# Designing a minibinder against a DUF721 domain-containing protein

The target is a DUF721 domain-containing protein from a Solirubrobacterales bacterium.

Target sequence: MRDGRGRSPSPKRLGQALEDFRGEISPATPLAAVQTVWDEVVGERIAQVTDVVDEREGVVTVECVGAAWAQELEMMAPRIAARLRERLGSEGPAEIRFRTARD

Starting binder: PPLSAEELGERALRIARRIARTGRVSEEDLRELRRLIEEARRHAEAAGRRGRFRRRRLRRAYEYLAESARRAREEGRVDAGRIIYFFKVVAQ

This is the structural model for those sequences.
């Protein structure tokens, strides 16, 4: 709605359909579980500059568009992890690491 | 003739619902999803780190889903979270 430049599917309609599916579907891995709720936990603005890319033994890795975002989000990591655990229970991460995406 | 963003969205929704209902991603689905990704990558901002990041993220989301689909041939179902993640990335 706000960003006509994207020309992607209507964000409202696609977002609503995906939210309906979340209630019916259980992700099979911790990585997928985090990916499914990420934008809800961090909000659209942060979601657009981040990408949840890996999970290994309870540590989730998130790539950021730039170093400033990675630094800022690293300071928020304990709060973000806590919110993820609140939503996901046993599938929630013990730790989140943020890094800058490579070109 | 290229599809409008609305038409791409409607196709994406149709595919997402079918996959979520069945848990399977056919080869035809993968071909259509690849086309959807290529259209979305054209619509991503061309310049700067944000554009490159967006295009990389789109490619990664497709690769995750395609890999899950390949494994599902042995395991029976595609991971629903991969489906949701892919289409959330496309929608952004």

All structures and outcomes here are computed rather than measured, so real binding may differ.

## 1. Positions 57, 85 and 90

Three binder swaps come together: R to A at position 57, Y to L at 85 and V to I at 90. Predicted affinity is far lower than for the template, the best design so far, which stays unchanged.

In the template, R57 on helix 3 forms a salt bridge with target D51 and hydrogen-bonds to the target backbone. On helix 4, Y85 hydrogen-bonds to the same aspartate and V90 touches target P9. Alanine and leucine cannot supply those polar bonds, but the variant has no reliable placement and no swap can be singled out.

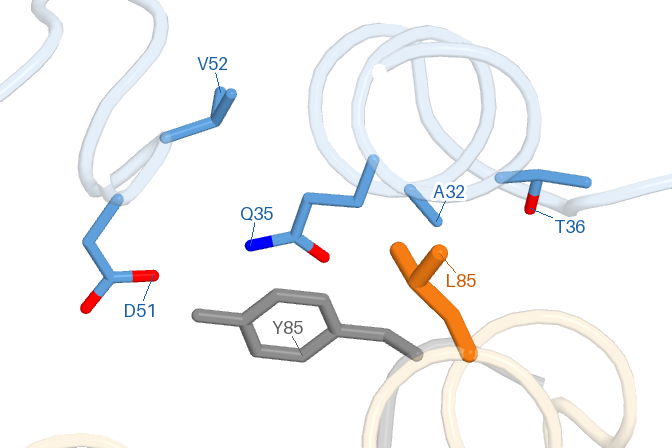
Y to L at 85, overlaid on the earlier pose near target Q35 and D51, with the old side chain gray, the new one orange and target residues blue. Each close-up shows one of several predicted models, with close polar atoms joined by dashes; some don't hold up in repeat predictions, and the text doesn't count them.

## 2. Positions 6, 53 and 82

This step swaps E to Q at position 6, F to V at 53 and R to Y at 82. The calculation strongly disfavors it.

E6 on helix 1 pairs with target R13, and R82 on helix 4 hydrogen-bonds to target Q35. F53 on helix 3 lies across a broad patch including target V49, T50 and V65. Lost charge and a smaller hydrophobic side chain could both matter, but the new binding mode is uncertain.

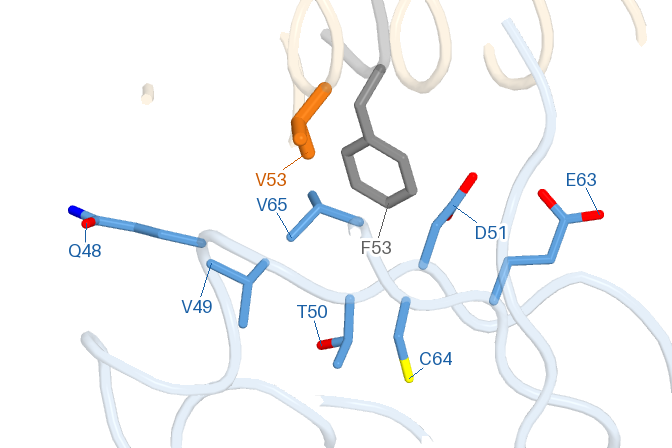
F to V at 53, beside target V49, T50 and V65.

## 3. Position 81

The swap is G to H at position 81, on helix 4. Computed binding goes up, and this design becomes the template.

Glycine only grazes target P27, A32 and T36, whereas histidine rests against A32 and T36, probably filling unused space. Elsewhere, binder F53 reaches target D51 and binder K88 gains a salt bridge with target E40, although binder F87 loses contact with target L18.

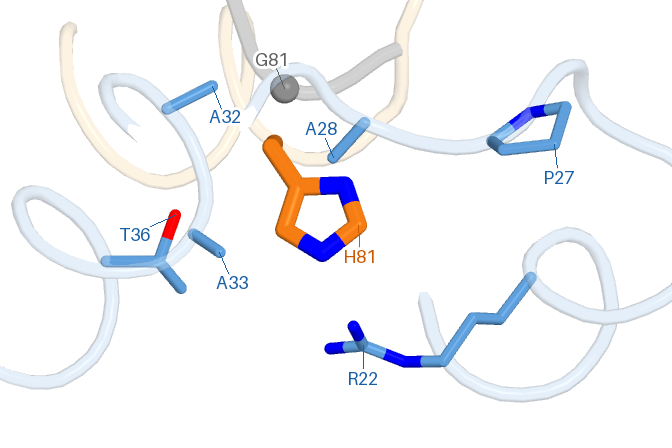
G to H at 81, near target P27, A32 and T36.

## 4. Position 85

Changing Y to W at position 85 lowers predicted affinity, so tyrosine stays.

Both rings lie against target Q35, but only tyrosine hydrogen-bonds to target D51. Its hydroxyl seems to supply something that a larger aromatic surface cannot replace.

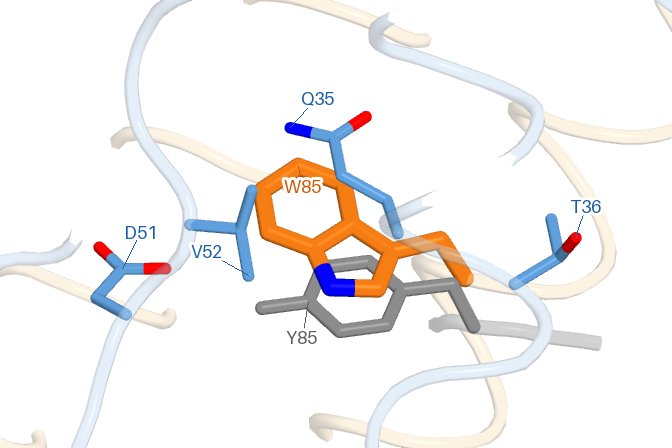
Y to W at 85, near target Q35 and D51.

## 5. Position 60

Swapping R to I at position 60, on helix 3, is predicted to destabilize the complex greatly.

R60 forms salt bridges with target D51 and E63 while leaning on target V53. Isoleucine offers no charge to this acidic pair, which may explain why no dependable complex emerges.

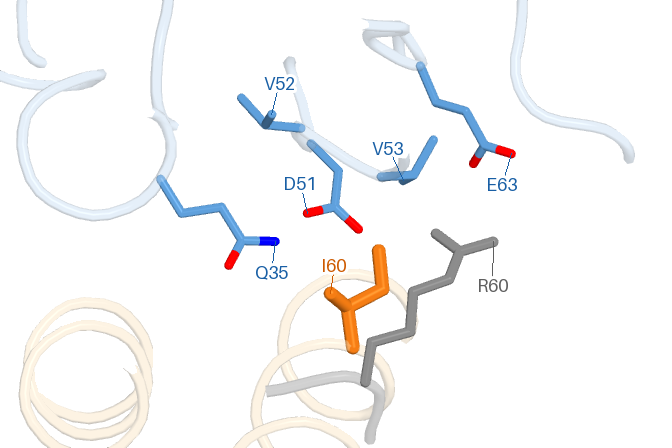
R to I at 60, overlaid on the earlier pose near target D51, V53 and E63.

## 6. Positions 9, 17 and 69

The swaps are G to A at position 9, R to E at 17 and A to R at 69. Their predicted effect is strongly negative.

On helix 1, G9 brushes target S8 and P9, and R17 brushes target A17. A69 on helix 3 has no lasting target contact. Such faint contacts do not explain why the variant cannot be placed reliably.

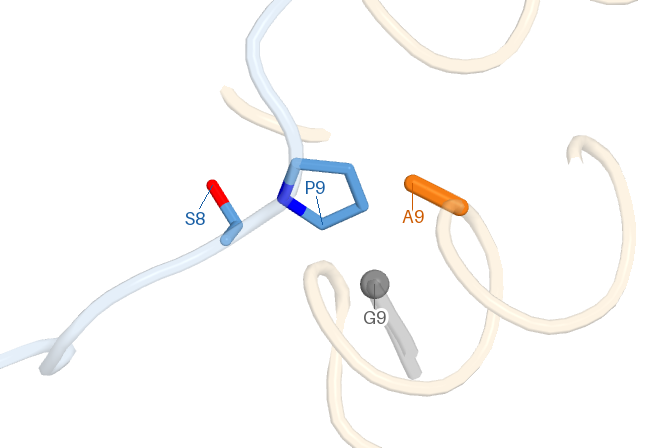
G to A at 9, overlaid on the earlier pose beside target S8 and P9.

## 7. Position 60

With R to G at position 60, computed binding drops sharply.

Glycine has no side chain to meet target D51, E63 or V53, and the docking is again uncertain. Since isoleucine fares similarly, the missing positive charge is a plausible common cause.

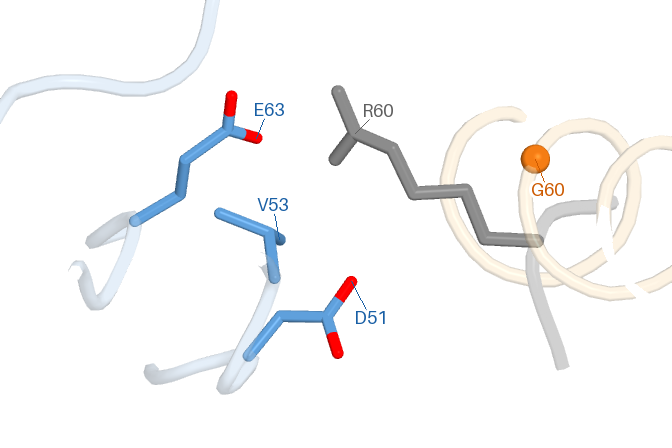
R to G at 60, near target D51, V53 and E63.

## 8. Position 79

Next comes D to W at position 79, in the loop before helix 4. Predicted affinity is much lower.

Aspartate sits against target A28, while tryptophan finds no stable partner. The binder shifts, bringing its L13 and R17 onto target F21 but breaking the bond from its R57 to the backbone of target T50. The bulky ring may not fit the original arrangement.

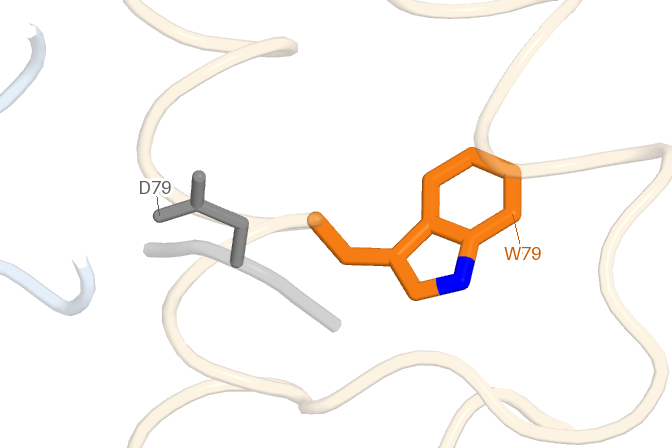
D to W at 79, with the old binder overlaid on the new pose and no target residue close enough to draw.

## 9. Position 53

The calculation heavily disfavors F to S at position 53.

Phenylalanine covers target V49, T50, D51, E63, C64, V65 and A101. Small, polar serine cannot bury that surface, and no trustworthy pose is found. This isolated swap suggests that the ring is an anchor.

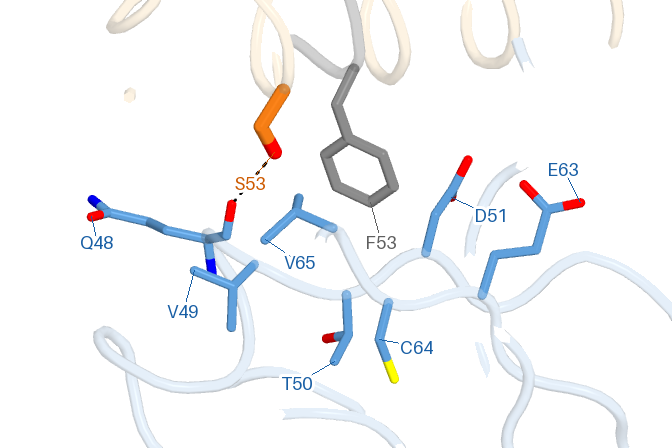
F to S at 53, beside target V49, T50, C64 and V65.

## 10. Position 87

For F to M at position 87, on helix 4, the predicted effect is large and negative.

The template's F87 touches target L14, while methionine meets target L18 instead. The binder moves, losing its contacts from F53 to target D51 and from R57 to target T50. Both side chains are hydrophobic, so the rigid ring's shape probably matters.

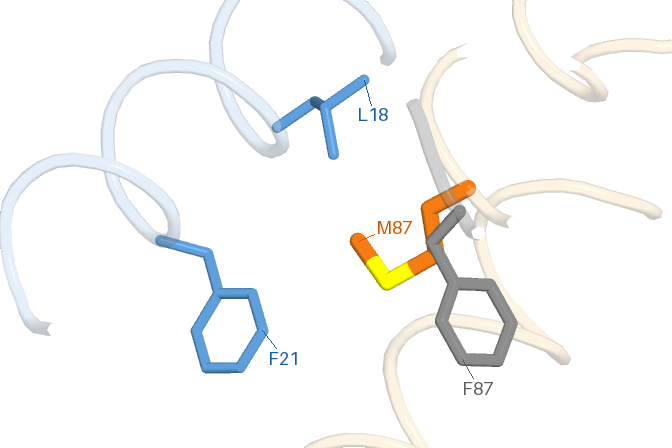
F to M at 87, near target L18 and F21, with the old binder overlaid on the new pose.

## 11. Position 57

Computed binding goes far down with R to S at position 57.

Arginine lies against target D51 and hydrogen-bonds to the backbone of target T50. Serine hydrogen-bonds to D51, but the backbone bond is gone, the pose changes and binder K88 loses its salt bridge with target E40. A short polar group apparently cannot replace arginine's reach.

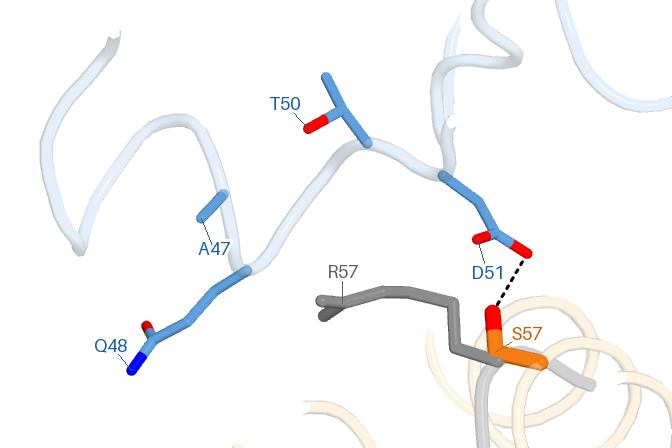
R to S at 57, near target T50 and D51.

## 12. Positions 50, 52 and 85

This step combines R to L at position 50, R to K at 52 and Y to T at 85. It is predicted to destabilize the complex severely.

On helix 3, R50 only skims target V49 and V65, while R52 pairs with target D103. Lysine keeps that charge, but threonine is probably too short for tyrosine's bond to target D51. With the pose unresolved, the individual effects remain unknown.

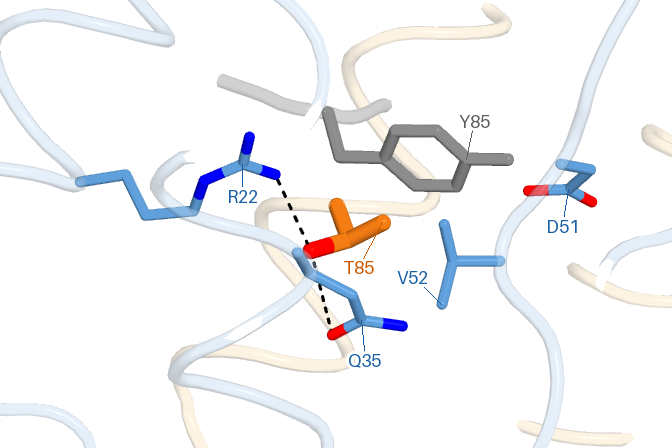
Y to T at 85, near target Q35 and D51.

## 13. Positions 17, 50 and 52

The swaps are R to F at position 17, R to W at 50 and R to Y at 52. Predicted affinity ends up far lower.

F17 settles against target L14 and A17, while W50 makes no persistent contact. Y52 trades the salt bridge with target D103 for a hydrogen bond to the backbone of target R102. The binder shifts and its R57 leaves target D51, so the new contacts seem not to repay the losses.

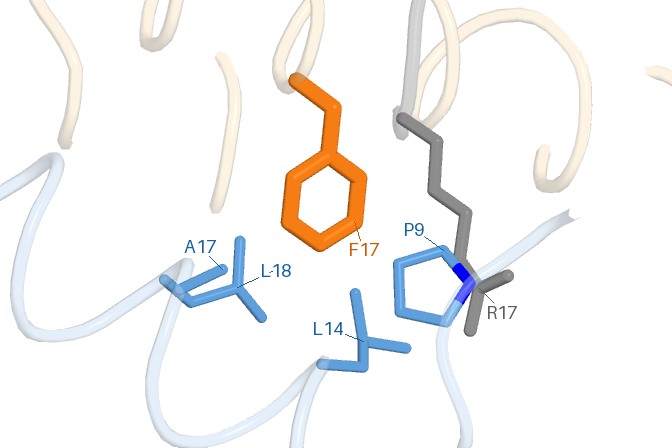
R to F at 17, near target L14 and A17.

## 14. Position 52

On its own, R to Y at position 52 is strongly disfavored by the calculation.

Neutral tyrosine cannot form the salt bridge with target D103, and the binder's placement becomes doubtful. This swap could account for much of the loss in step 13.

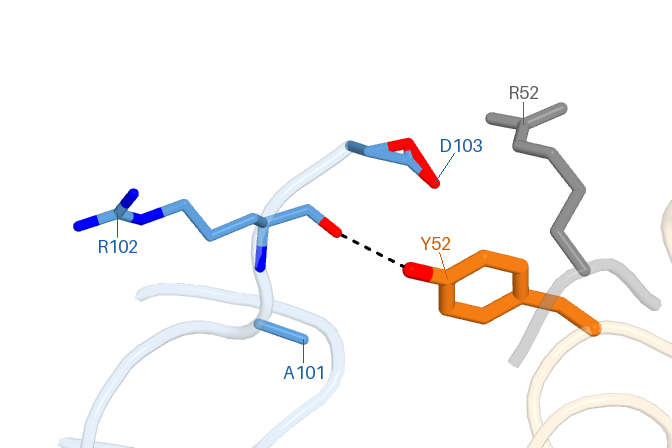
R to Y at 52, near target R102 and D103.

## 15. Position 52

Swapping R to V at position 52 sends computed binding steeply down.

Valine also removes the charge facing target D103 and yields no convincing pose. Both single swaps point to a need for the salt bridge, though lysine has not been tested alone.

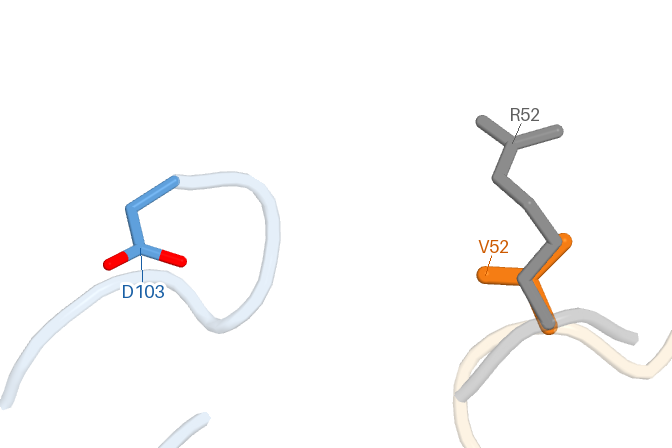
R to V at 52, beside target D103.

## 16. Positions 13, 53 and 60

Here the swaps are L to Y at position 13, F to L at 53 and R to K at 60. The predicted effect is very negative.

L13 on helix 1 touches target L14, and tyrosine adds bulk there. Leucine keeps position 53 hydrophobic and lysine keeps 60 positive, yet no reliable complex results. Exact shape may matter, but the cause cannot be isolated.

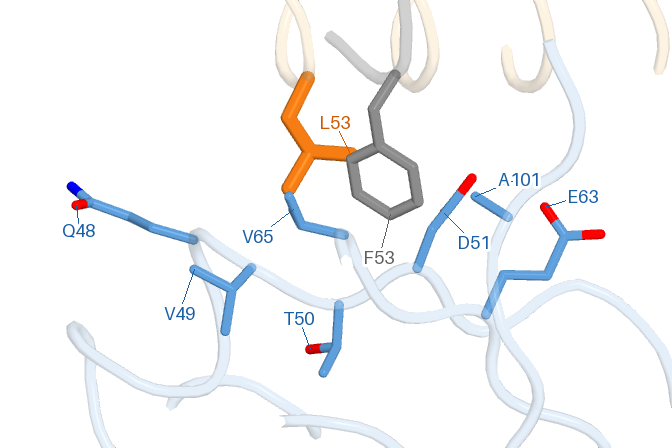
F to L at 53, near target V49, T50 and V65.

## 17. Positions 17, 64 and 80

The swaps are R to E at position 17, Y to R at 64 and A to P at 80. Predicted affinity is far higher, and all three enter the template.

E17 touches target L14, which binder L13 now leaves. On helix 3, R64 keeps tyrosine's hydrogen bond to the backbone of target V53 but drops its contact with target L31. P80 meets target F21, whereas alanine met target I25. Proline may also steady the start of helix 4.

These modest changes do not clearly explain the gain, and no swap earns the credit alone. E17 also appears in step 6, with different partners and the opposite outcome.

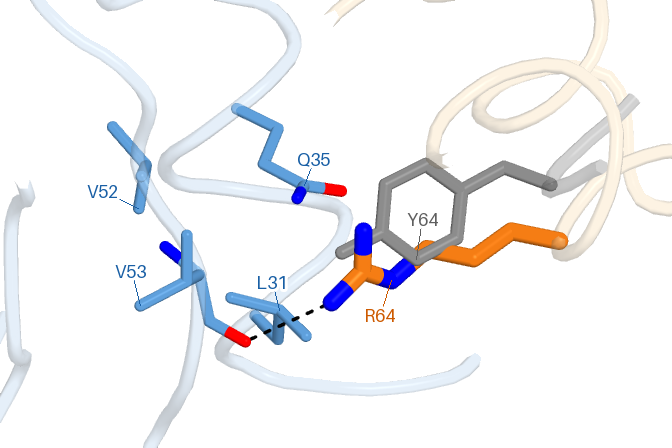
Y to R at 64, near target L31 and V53.

## 18. Position 82

Changing R to F at position 82 is predicted to destabilize the complex substantially.

Arginine rests on target A32 and hydrogen-bonds to target Q35. Phenylalanine keeps neither contact, and as the binder moves, its K88 loses the salt bridge with target E40. This site appears to suit a long hydrogen-bond donor.

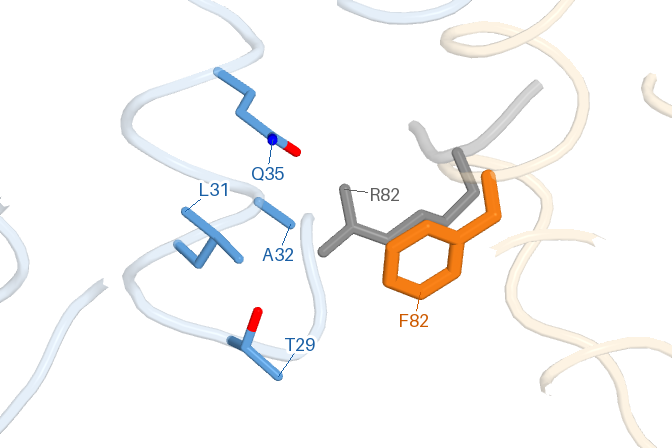
R to F at 82, near target A32 and Q35.

## 19. Positions 49, 84 and 87

This step swaps R to P at position 49, I to A at 84 and F to L at 87. Computed binding goes down greatly, and the template stands.

R49 on helix 3 pairs with target D103 and hydrogen-bonds to the backbone of target V65 and A101, whereas proline only grazes V65. On helix 4, I84 contacts target L18, R22 and T36, while alanine meets F21. L87 touches target L18 instead of L14. The pose shifts, and any of these changes could contribute.

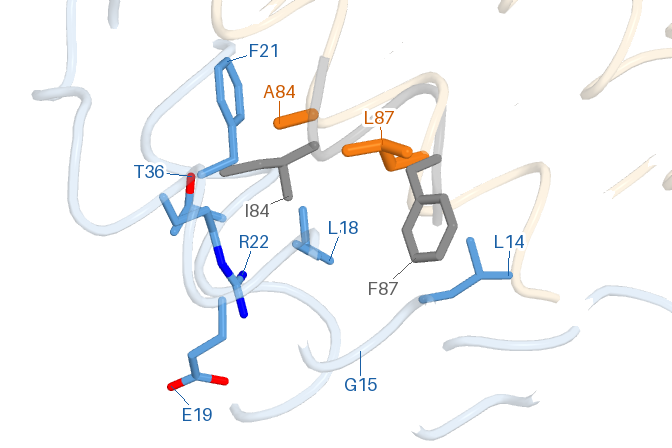
I to A at 84 and F to L at 87, near target L14, L18, F21, R22 and T36.

## The resulting design

The best design comes from step 17 and carries E17, R64, P80 and H81. Its predicted affinity is far above the starting binder's, and its interface is modelled with confidence.

Final binder: PPLSAEELGERALRIAERIARTGRVSEEDLRELRRLIEEARRHAEAAGRRGRFRRRRLRRAYERLAESARRAREEGRVDPHRIIYFFKVVAQ

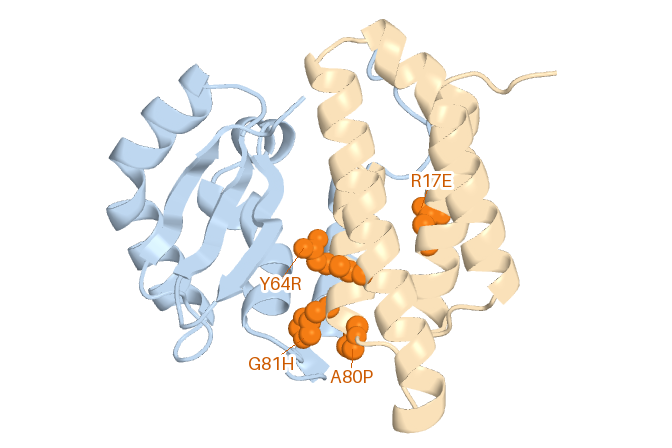
The whole final complex, with the target pale blue, the binder pale orange and side chains that differ from the start as orange spheres.

## What this target wants from a binder

The predictions favor an interface carried by helices 3 and 4. On helix 3, they favor a large hydrophobic ring at 53, over target V49 and V65, surrounded by arginines. R52 faces target D103, R57 reaches the backbone of target T50, and R60 bridges target D51 and E63. R49 also engages D103 but is never tested alone.

On helix 4, they favor histidine over glycine at 81, arginine at 82 for target Q35, tyrosine at 85 for target D51 and phenylalanine at 87 against target L14. In the model, I84 adds contact with target L18, and K88 pairs with target E19, D39 and E40. E17, R64 and P80 are favored as a set.

The calculations argue against neutralizing positions 52, 57 or 60, shrinking the ring at 53, making 87 flexible, or placing tryptophan at 79 or 85 or phenylalanine at 82.